Editing a nanobody against an archaeal glycine cleavage H protein

The target is a probable glycine cleavage system H protein from Candidatus Bathyarchaeota. The site is a stretch of strands with adjoining loops and a helix near the C terminus, and it offers both nonpolar and charged side chains.

Target sequence: MVKINGNDFPEDLYYHRDHMWVKVENGKARLGYNDWAQEAAGKLVNLNTRKVGRSVKMGKTLGTVESGKWVGPLKVPLSGTIAELNQEVLKKPSLINEDPYGKGWIAVLEASNLEEELKDLIKGSDQGALETWLGEEKAKHGV

Starting nanobody (VHH): EVQLVESGGGLVQAGGSLRLSCVASGITISDNSMAWYRQPPGNERDWVATIADGFISYADSVKGRFTVSRDNAKNTLYLQMNSLEPEDTATYYCWDYDAYIWGQGTLVTVSS

Modelled complex:
Amino acid sequence: MVKINGNDFPEDLYYHRDHMWVKVENGKARLGYNDWAQEAAGKLVNLNTRKVGRSVKMGKTLGTVESGKWVGPLKVPLSGTIAELNQEVLKKPSLINEDPYGKGWIAVLEASNLEEELKDLIKGSDQGALETWLGEEKAKHGV
Amino acid sequence: EVQLVESGGGLVQAGGSLRLSCVASGITISDNSMAWYRQPPGNERDWVATIADGFISYADSVKGRFTVSRDNAKNTLYLQMNSLEPEDTATYYCWDYDAYIWGQGTLVTVSS
């Protein structure tokens, strides 16, 4: 577990620039929000997702996420077909805040282009790349 | 070159209306997730509205007064602002979540 600016980034995950983490499990990809993103968004109150069986493309919208003061796109980190959605998170989106890397997982994909698309993600073991990326995120959000 | 350019800001009296435009060039925005933000003088940039995946959402402070729309033929995102209040005074920015770019901003001043 690597801490960067007070947020945790497990070393065994991949990270997409739109704040989704990826865990590769038995040829599938588990997805969730990273610790920085859940903290920055505030308490999540609603999550609206595409349904199981739908195809999604890397960088496009899986759904929307709402906190009390903001609604934004939930961007998908890999291309594939939605195999599972975490029904507990859909019922209680604040689980993402409480346990972003455990109970707060959002979806499982059957990835369609895993090896190639992982090359575009940041490895959790690459602390320098994570730090550079988080600095860029502060600049993008304004301020 | 990819750009977002806001326009339509200006001075308006309280109760008035303005329509802001965010014209994109170098990209097509029809399927992109986008947002309006505003930065009041001396303050941080605040979220105003988001259009994503067919949903449009607004900050509580602007609900019922502001409307986001998109004209794909003109490659333009709009913010219709009605019933303006002095607290709406800010520089307004558009943001494209897919292209990762901000516009330059357009100043709105609401006088009492």
């Amino acid at each position: 577990m690597v801490k960067i600016n007070g947020n945790d980034f497990p070393e065994d995950l991949y990270y997409h620039r739109d704040h989704m983490w990826v865990k590769v499990e038995n040829g599938k990809a588990r997805l969730g929000y990273n610790d920085w993103a859940q903290e920055a968004a505030g308490k999540l109150v609603n999550l609206n997702t595409r349904k199981v069986g739908r195809s999604v493309k890397m960088g496009k919208t899986l759904g929307t996420v709402e906190s009390g003061k903001w609604v934004g796109p939930l961007k998908v980190p890999l291309s594939g077909t939605i195999a599972e959605l975490n029904q507990e998170v859909l019922k209680k989106p604040s689980l993402i805040n409480e346990d972003p890397y455990g109970k707060g997982w959002i979806a499982v994909l059957e990835a369609s282009n895993l090896e190639e698309e992982l090359k575009d993600l940041i490895k959790g073991s690459d602390q320098g790349a994570l730090e550079t990326w988080l600095g860029e995120e502060k600049a993008k959000h304004g301020v | 070159e990819v750009q977002l350019v806001e326009s339509g800001g200006g001075l308006v009296q309280a109760g008035g209306s303005l329509r802001l435009s965010c014209v994109a060039s170098g990209i097509t925005i029809s399927d992109n997730s986008m947002a309006w933000y505003r930065q009041p003088p001396g303050n941080e940039r605040d979220w105003v509205a988001t259009i994503a995946d067919g949903f449009i959402s607004y900050a509580d402070s602007v609900k019922g007064r502001f409307t986001v729309s998109r004209d794909n033929a003109k490659n333009t995102l709009y913010l219709q602002m009605n019933s303006l209040e002095p607290e709406d005074t800010a520089t307004y920015y558009c943001w494209d979540y897919d292209a990762y770019i901000w516009g330059q901003g357009t100043l709105v001043t609401v006088s009492s």

All structures and changes in binding described here are predictions, and none is a measurement. Residues are numbered sequentially along each chain, without an antibody numbering scheme.

The starting design is the first running best. Its framework Trp47 lies against target Trp70 and Val71, CDR1 and CDR2 meet the strands around target Thr61 and Pro73, and CDR3 reaches from those strands to the loops and helix. Each candidate is made from the running best and compared with it.

Candidate 1 is D98E, in CDR3, where Asp98 forms a salt bridge with target Lys60. Computed binding goes down. The longer Glu98 pairs with target Lys75 instead, while binder Tyr100 leaves target Arg17 and binder Phe55 picks up target Gly63. Keeping the charge is apparently not enough.

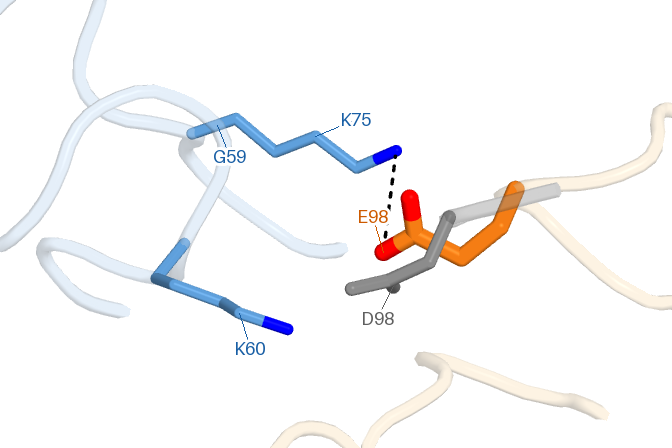
D98E near target Lys60 and Lys75, with the old side chain in gray, the new one in orange and target residues in blue. Here and below, any dashes link polar atoms that lie close in one sampled model; a bond that most other predictions lack is treated as absent in the text.

Candidate 2, Y97F, removes the hydroxyl from a CDR3 tyrosine that hydrogen bonds to target Trp70, rests on Pro73 and bonds to Lys75 through its backbone. The score is about level, and the edit is not kept. Phe97 trades the Trp70 bond for packing on target Gly72, so the hydroxyl seems dispensable. The binder's contacts with target Lys60 and Arg17 vanish here too, so their loss alone may not explain candidate 1.

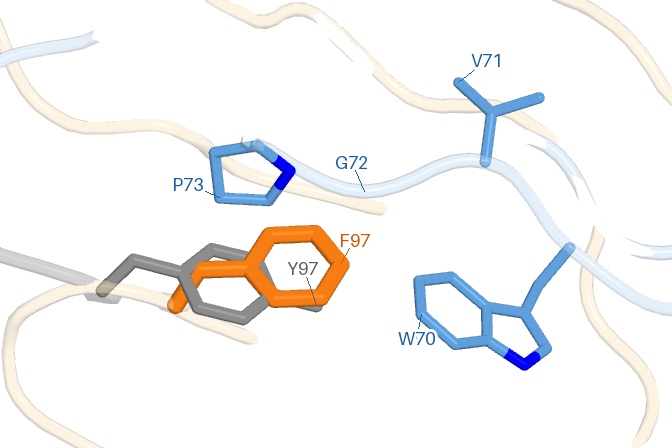
Y97F beside target Trp70, Gly72 and Pro73.

Candidate 3, D98N, turns the acid paired with target Lys60 into an amide. It is a poorer predicted binder. Asn98 only grazes target Gly59 and Lys75, and the Arg17 contact is again lost. Taken with D98E, this suggests that both the charge and the short reach of aspartate suit the position.

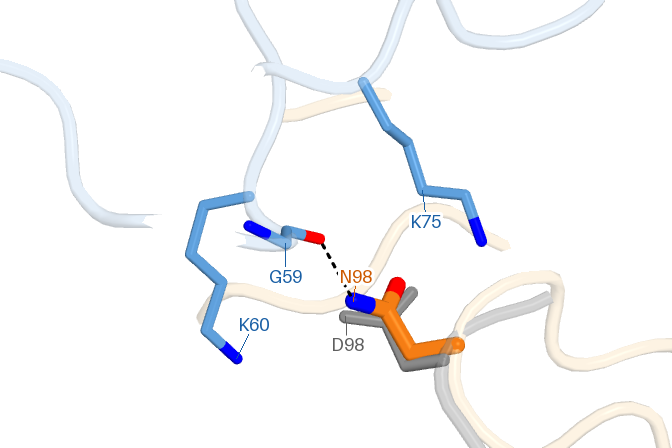
D98N with target Gly59, Lys60 and Lys75.

Candidate 4 combines N32H, Y97F and Y100R. Asn32 in CDR1 brushes target Lys60, Tyr97 meets target Trp70, Pro73 and Lys75, and Tyr100 in CDR3 lies against target Arg17, Asp18 and Lys140, hydrogen bonding to Asp18. The combination is superior by the score and becomes the running best.

Arg100 makes a salt bridge with target Glu137 on the helix, Phe97 covers target Gly72 and Pro73, and His32 has no lasting contact. Polar contacts also shift: binder Asp31 takes target Lys60 from Asp98, and binder Asp53 replaces Ser33 in bonding to target Thr61 while releasing target Arg50. The new charge pair on the helix plausibly helps, but no single edit can be credited.

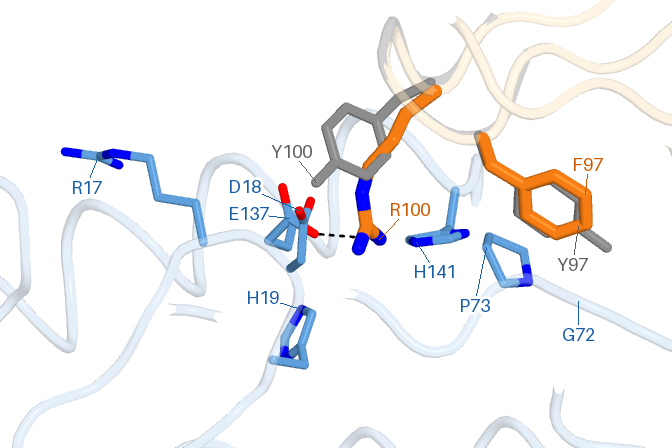
Y100R and Y97F near target Asp18, Gly72, Pro73 and Glu137, with the old binder laid onto the new pose.

Candidate 5 is G54E, at a CDR2 glycine with no consistent target contact. Computed binding goes up, and the edit joins the running best. Glu54 forms salt bridges with target Arg50 and Arg54, so the gain likely comes from bringing an acid to this basic patch. Elsewhere, binder Trp47 gains target Lys69, and binder Ala52 eases off target Pro73.

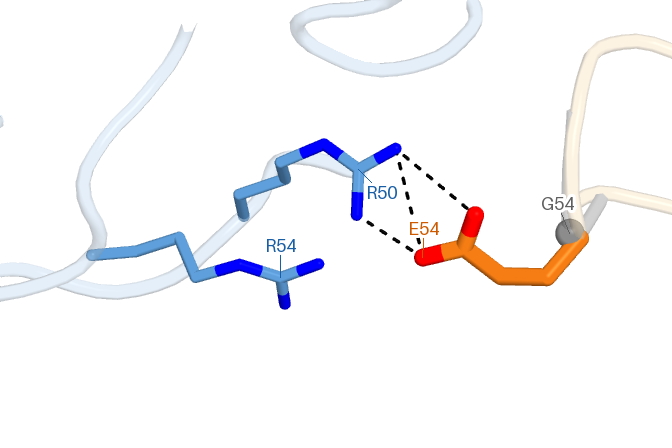
G54E with target Arg50 and Arg54.

Candidate 6, R100H, replaces an arginine that pairs with target Glu137 but sits near the like charge of target Lys140. Computed binding is essentially unchanged, and Arg100 stays. His100 lies against target Lys140 and His141 and hydrogen bonds to the latter. These contacts, with less repulsion, may offset the lost salt bridge.

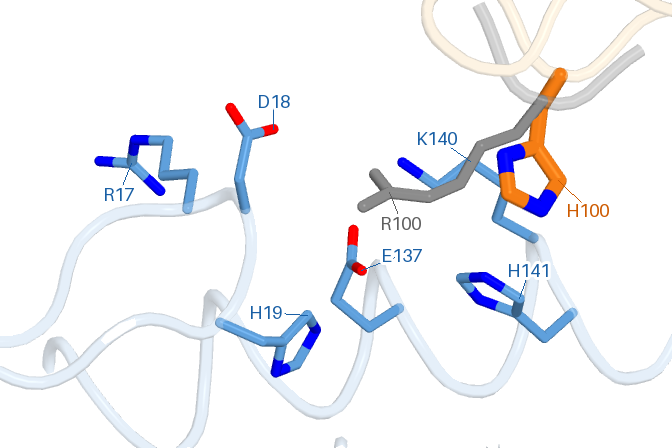
R100H beside target Glu137, Lys140 and His141.

Candidate 7 carries F55Y, S57Y and F97Y. In CDR2, Phe55 spreads over target Asn48, Thr49, Arg50, Thr61, Gly63 and Thr64, and Ser57 touches target Val71. Phe97 now covers target Trp70, Gly72 and Pro73. The candidate is inferior by the score. Tyr57 and Tyr97 hydrogen bond to target Thr64 and Trp70 respectively, but Tyr55 loses target Asn48, Thr49 and Arg50, and Tyr97 retains packing only with Pro73. The added bonds seem not to repay the lost packing.

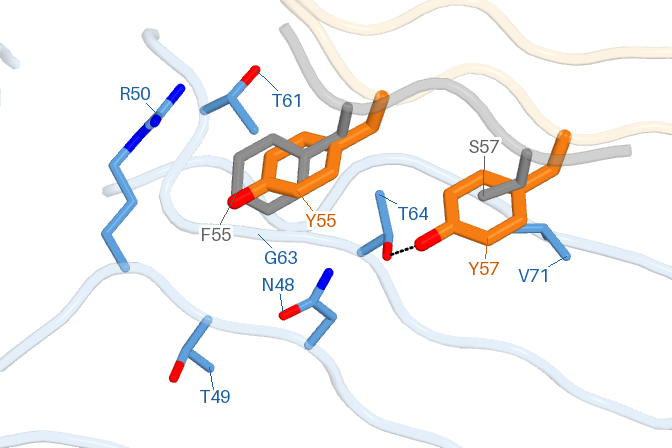
F55Y and S57Y among target Asn48, Arg50, Thr64 and Val71.

Candidate 8 brings together D53E, F97P and R100Q. In the running best, Asp53 hydrogen bonds to the side chain and backbone of target Thr61 and again pairs with target Arg50. Phe97 covers the target's Trp70 to Pro73 strand, and Arg100 pairs with target Glu137. Computed binding goes down sharply, and the binder cannot be placed reliably. Proline may distort CDR3 as well as remove its aromatic ring, though no contacts are available to check this.

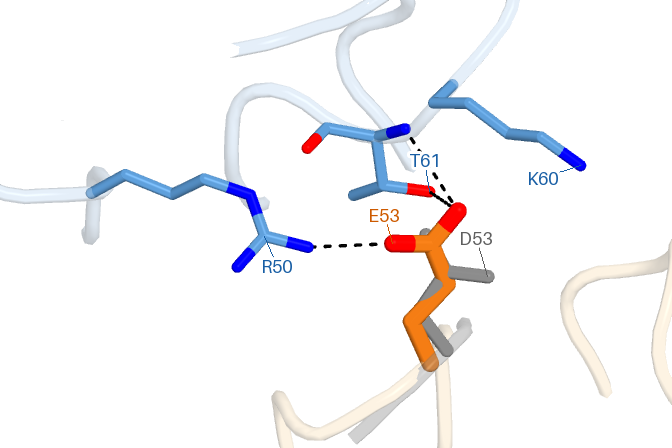
D53E near target Arg50, Lys60 and Thr61.

Candidate 9 is S33M, E54Y and F97W. Ser33 in CDR1 touches target Pro73 and hydrogen bonds to Lys75, Glu54 holds the target arginines, and Phe97 also rests on Pro73. This is a far poorer predicted binder, with no dependable docking arrangement. Larger side chains may crowd target Pro73 just as the arginines lose an acidic partner.

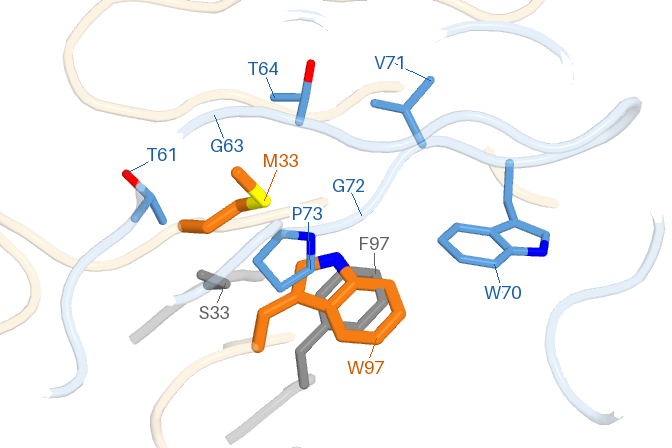
F97W and S33M around target Thr61, Trp70 and Pro73.

Candidate 10 applies T50L, D53Q and R100S. Binder Thr50, in CDR2, touches target Val71 and hydrogen bonds to its backbone, while Asp53 and Arg100 pair with target Arg50 and Glu137. Computed binding goes down. Leu50 contacts target Thr64, Val71 and Gly72 without the backbone bond, Gln53 hydrogen bonds to target Arg50 and Thr61, and Ser100 touches target Lys140. New contacts also form with target Glu66, but together these probably fall short of the lost salt bridges and backbone bond.

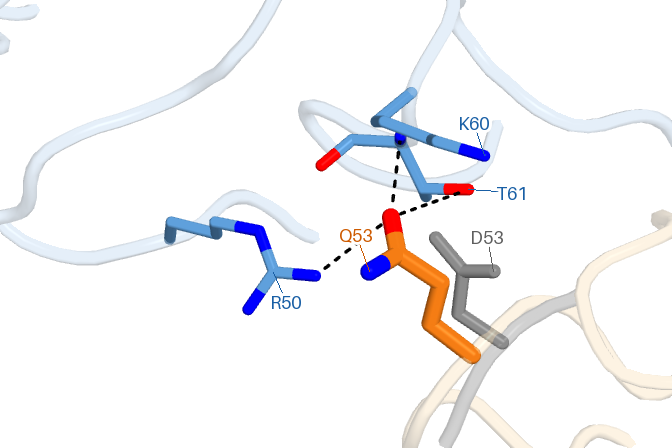
D53Q with target Arg50, Lys60 and Thr61.

Candidate 11 makes F55K, S57R and F97Q, at residues that lie on the target strands around Gly63, Val71 and Pro73 respectively. It is far inferior by the score, and its position on the target is uncertain. Removing both rings while adding positive charge near an already basic surface is a plausible cause.

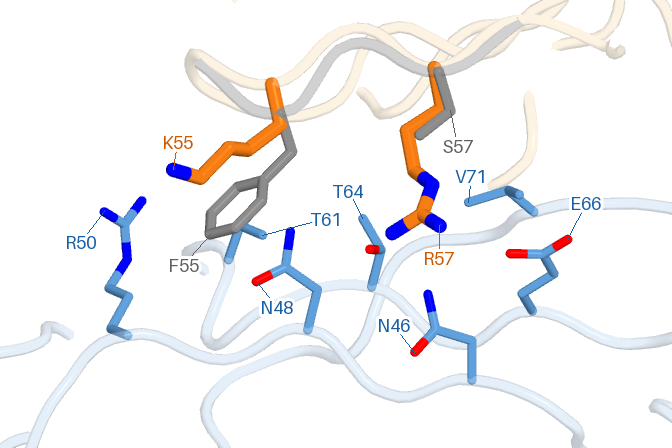
F55K and S57R near target Arg50, Thr64, Glu66 and Val71, with the variant laid onto the earlier design's pose.

Candidate 12 contains F55W, S57D and R100W. Phe55 spans the target patch around Arg50 and Gly63, Ser57 touches target Val71, and Arg100 pairs with target Glu137. Computed binding goes down steeply. Trp55 keeps the same partners, Asp57 finds no stable one, and Trp100 lies on target Lys140 and His141 with no salt bridge. Binder Asp31 also loses target Lys60, and binder Trp47 loses target Lys69 and Trp70, suggesting that the added bulk or charge shifts the wider interface.

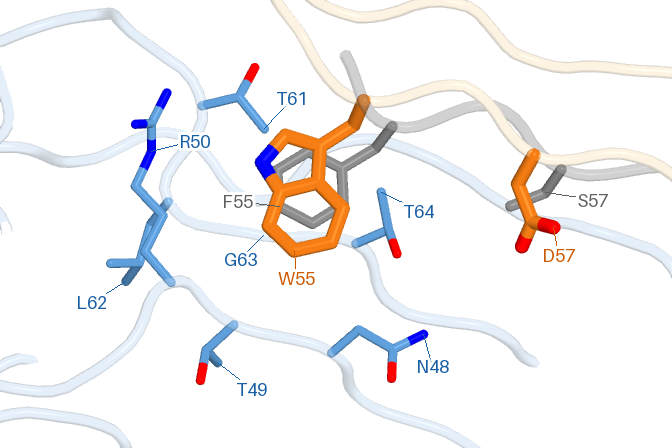
F55W and S57D with target Asn48, Arg50, Thr61 and Thr64.

Candidate 13 is S33Q, F97Q and R100T. Ser33 and Phe97 share target Pro73, and Arg100 reaches target Glu137. The result is a much poorer predicted binder, for which no trustworthy complex emerges. Flexible amides may cover the proline badly, and threonine cannot supply the salt bridge.

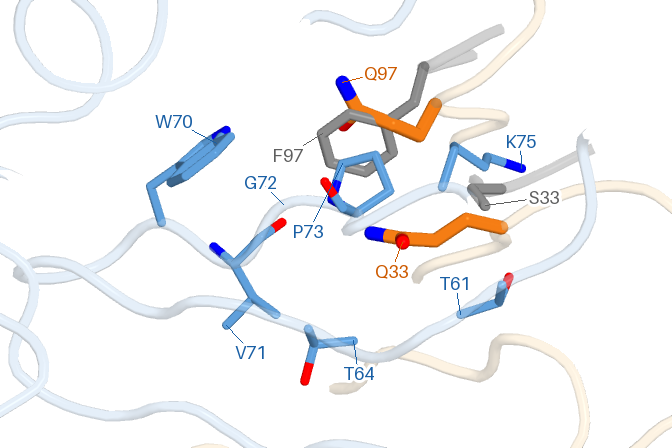
S33Q and F97Q near target Trp70, Pro73 and Lys75.

Candidate 14, R100D, reverses the charge that pairs with target Glu137. It is inferior by the score. Asp100 touches target Lys140 but sits close to Glu137, so attraction likely turns into repulsion. Since histidine is tolerated here, avoiding an acid may matter more than having a full positive charge.

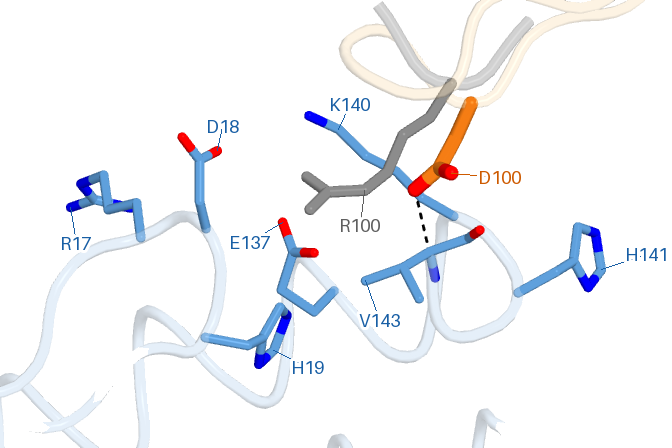
R100D beside target Glu137, Lys140 and His141.

Candidate 15 joins D31L, T50D and F97Y. Asp31 in CDR1 pairs with target Lys60, Thr50 bonds to the backbone of target Val71, and Phe97 lies along the same strand. Computed binding goes far down, and no convincing placement is found. Possible causes are the lost charge pair and an acid forced against the nonpolar valine.

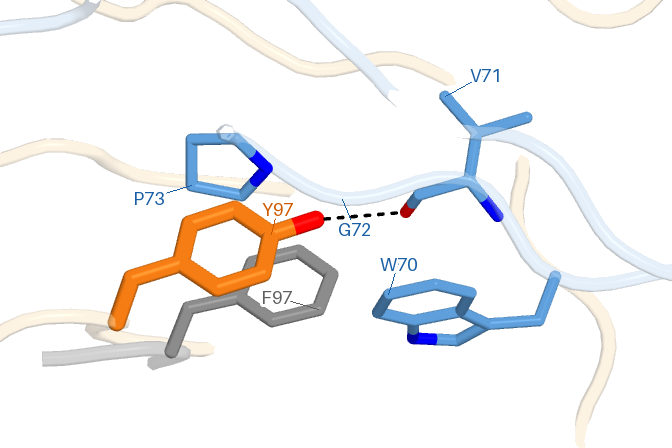
F97Y with target Trp70, Val71, Gly72 and Pro73.

Candidate 16 edits CDR2 with A52L, E54I and F55R. Ala52 lightly contacts target Thr61 and Pro73, Glu54 pairs with target Arg50 and Arg54, and Phe55 covers the patch beside Arg50. It is far inferior by the score, leaving the binding geometry unresolved. Exchanging an acid and a ring for a hydrophobic residue and a base probably suits the target arginines poorly.

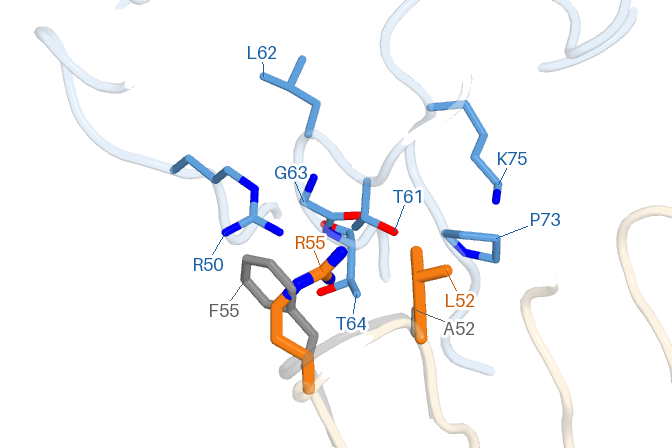
F55R and A52L near target Arg50, Thr61 and Pro73, with the variant laid onto the earlier design's pose.

Candidate 17 has S33E, E54N and F97T. Ser33 meets target Pro73 and Lys75, Glu54 the target arginines, and Phe97 the target's Trp70 to Pro73 strand. It is a far poorer predicted binder and cannot be docked with confidence. Losing both aromatic packing and the charge at binder position 54 could explain this, but the edits cannot be separated.

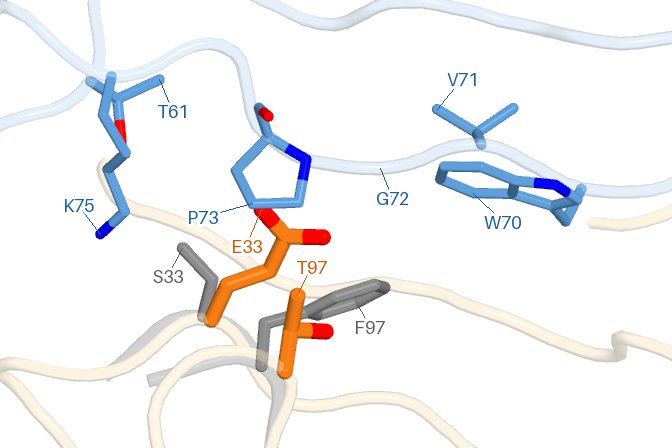
F97T and S33E near target Trp70, Pro73 and Lys75, with the variant laid onto the earlier design's pose.

Candidate 18 is F97N alone, replacing the ring on target Trp70, Gly72 and Pro73. Computed binding goes down by a wide margin. Asn97 keeps only Pro73, and binder Thr50 no longer packs against target Val71. A small polar side chain apparently cannot cover this strand, which may also contribute to the drops in candidates with proline, glutamine or threonine here.

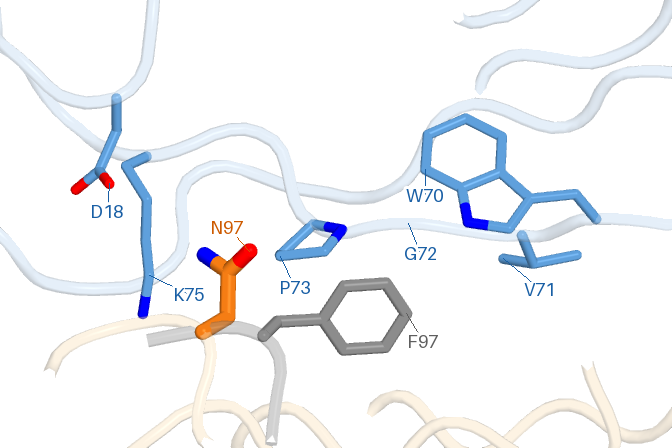
F97N beside target Trp70, Val71, Gly72 and Pro73.

The overall best is candidate 5, carrying N32H, G54E, Y97F and Y100R. It is a far better predicted binder than the starting design, although confidence in its modelled interface is only moderate.

Final sequence: EVQLVESGGGLVQAGGSLRLSCVASGITISDHSMAWYRQPPGNERDWVATIADEFISYADSVKGRFTVSRDNAKNTLYLQMNSLEPEDTATYYCWDFDARIWGQGTLVTVSS

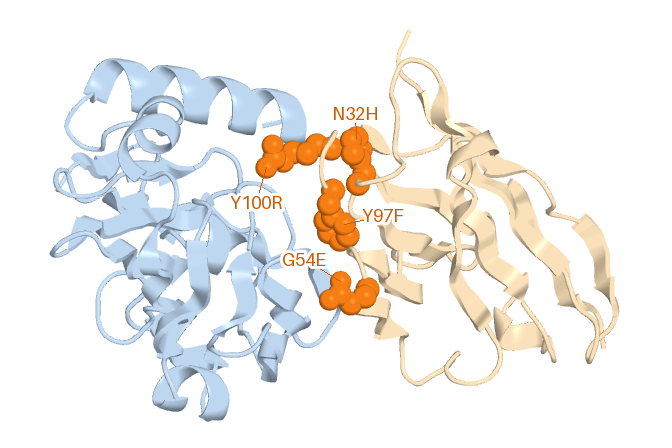
The whole final complex, with the target in pale blue, the binder in pale orange and side chains that differ from the start as orange spheres.

The predictions favor a binder that lays aromatic rings across the target's strands. The clearest case is binder position 97, over target Trp70, Gly72 and Pro73, where phenylalanine and tyrosine perform alike when swapped alone. Binder Phe55 covers the neighboring patch, though it is only ever changed alongside other residues. Binder Trp47 and the small Ser33, Thr50 and Ser57 complete this center, with Thr50 bonding to the target backbone.

Around it, the predictions favor complementary charges. The best supported is binder Glu54, facing target Arg50 and Arg54, while binder Asp31, Asp53 and Asp98 pair with target Lys60, Arg50 and Lys75. Binder position 100 takes arginine or histidine against the helix. The single edits argue against a small polar residue at 97, an acid at 100, and lengthening or neutralizing Asp98. With less certainty, the combinations argue against positive charge at 55, larger residues at 33, and giving up the hydroxyl at 50 or the acids of CDR2.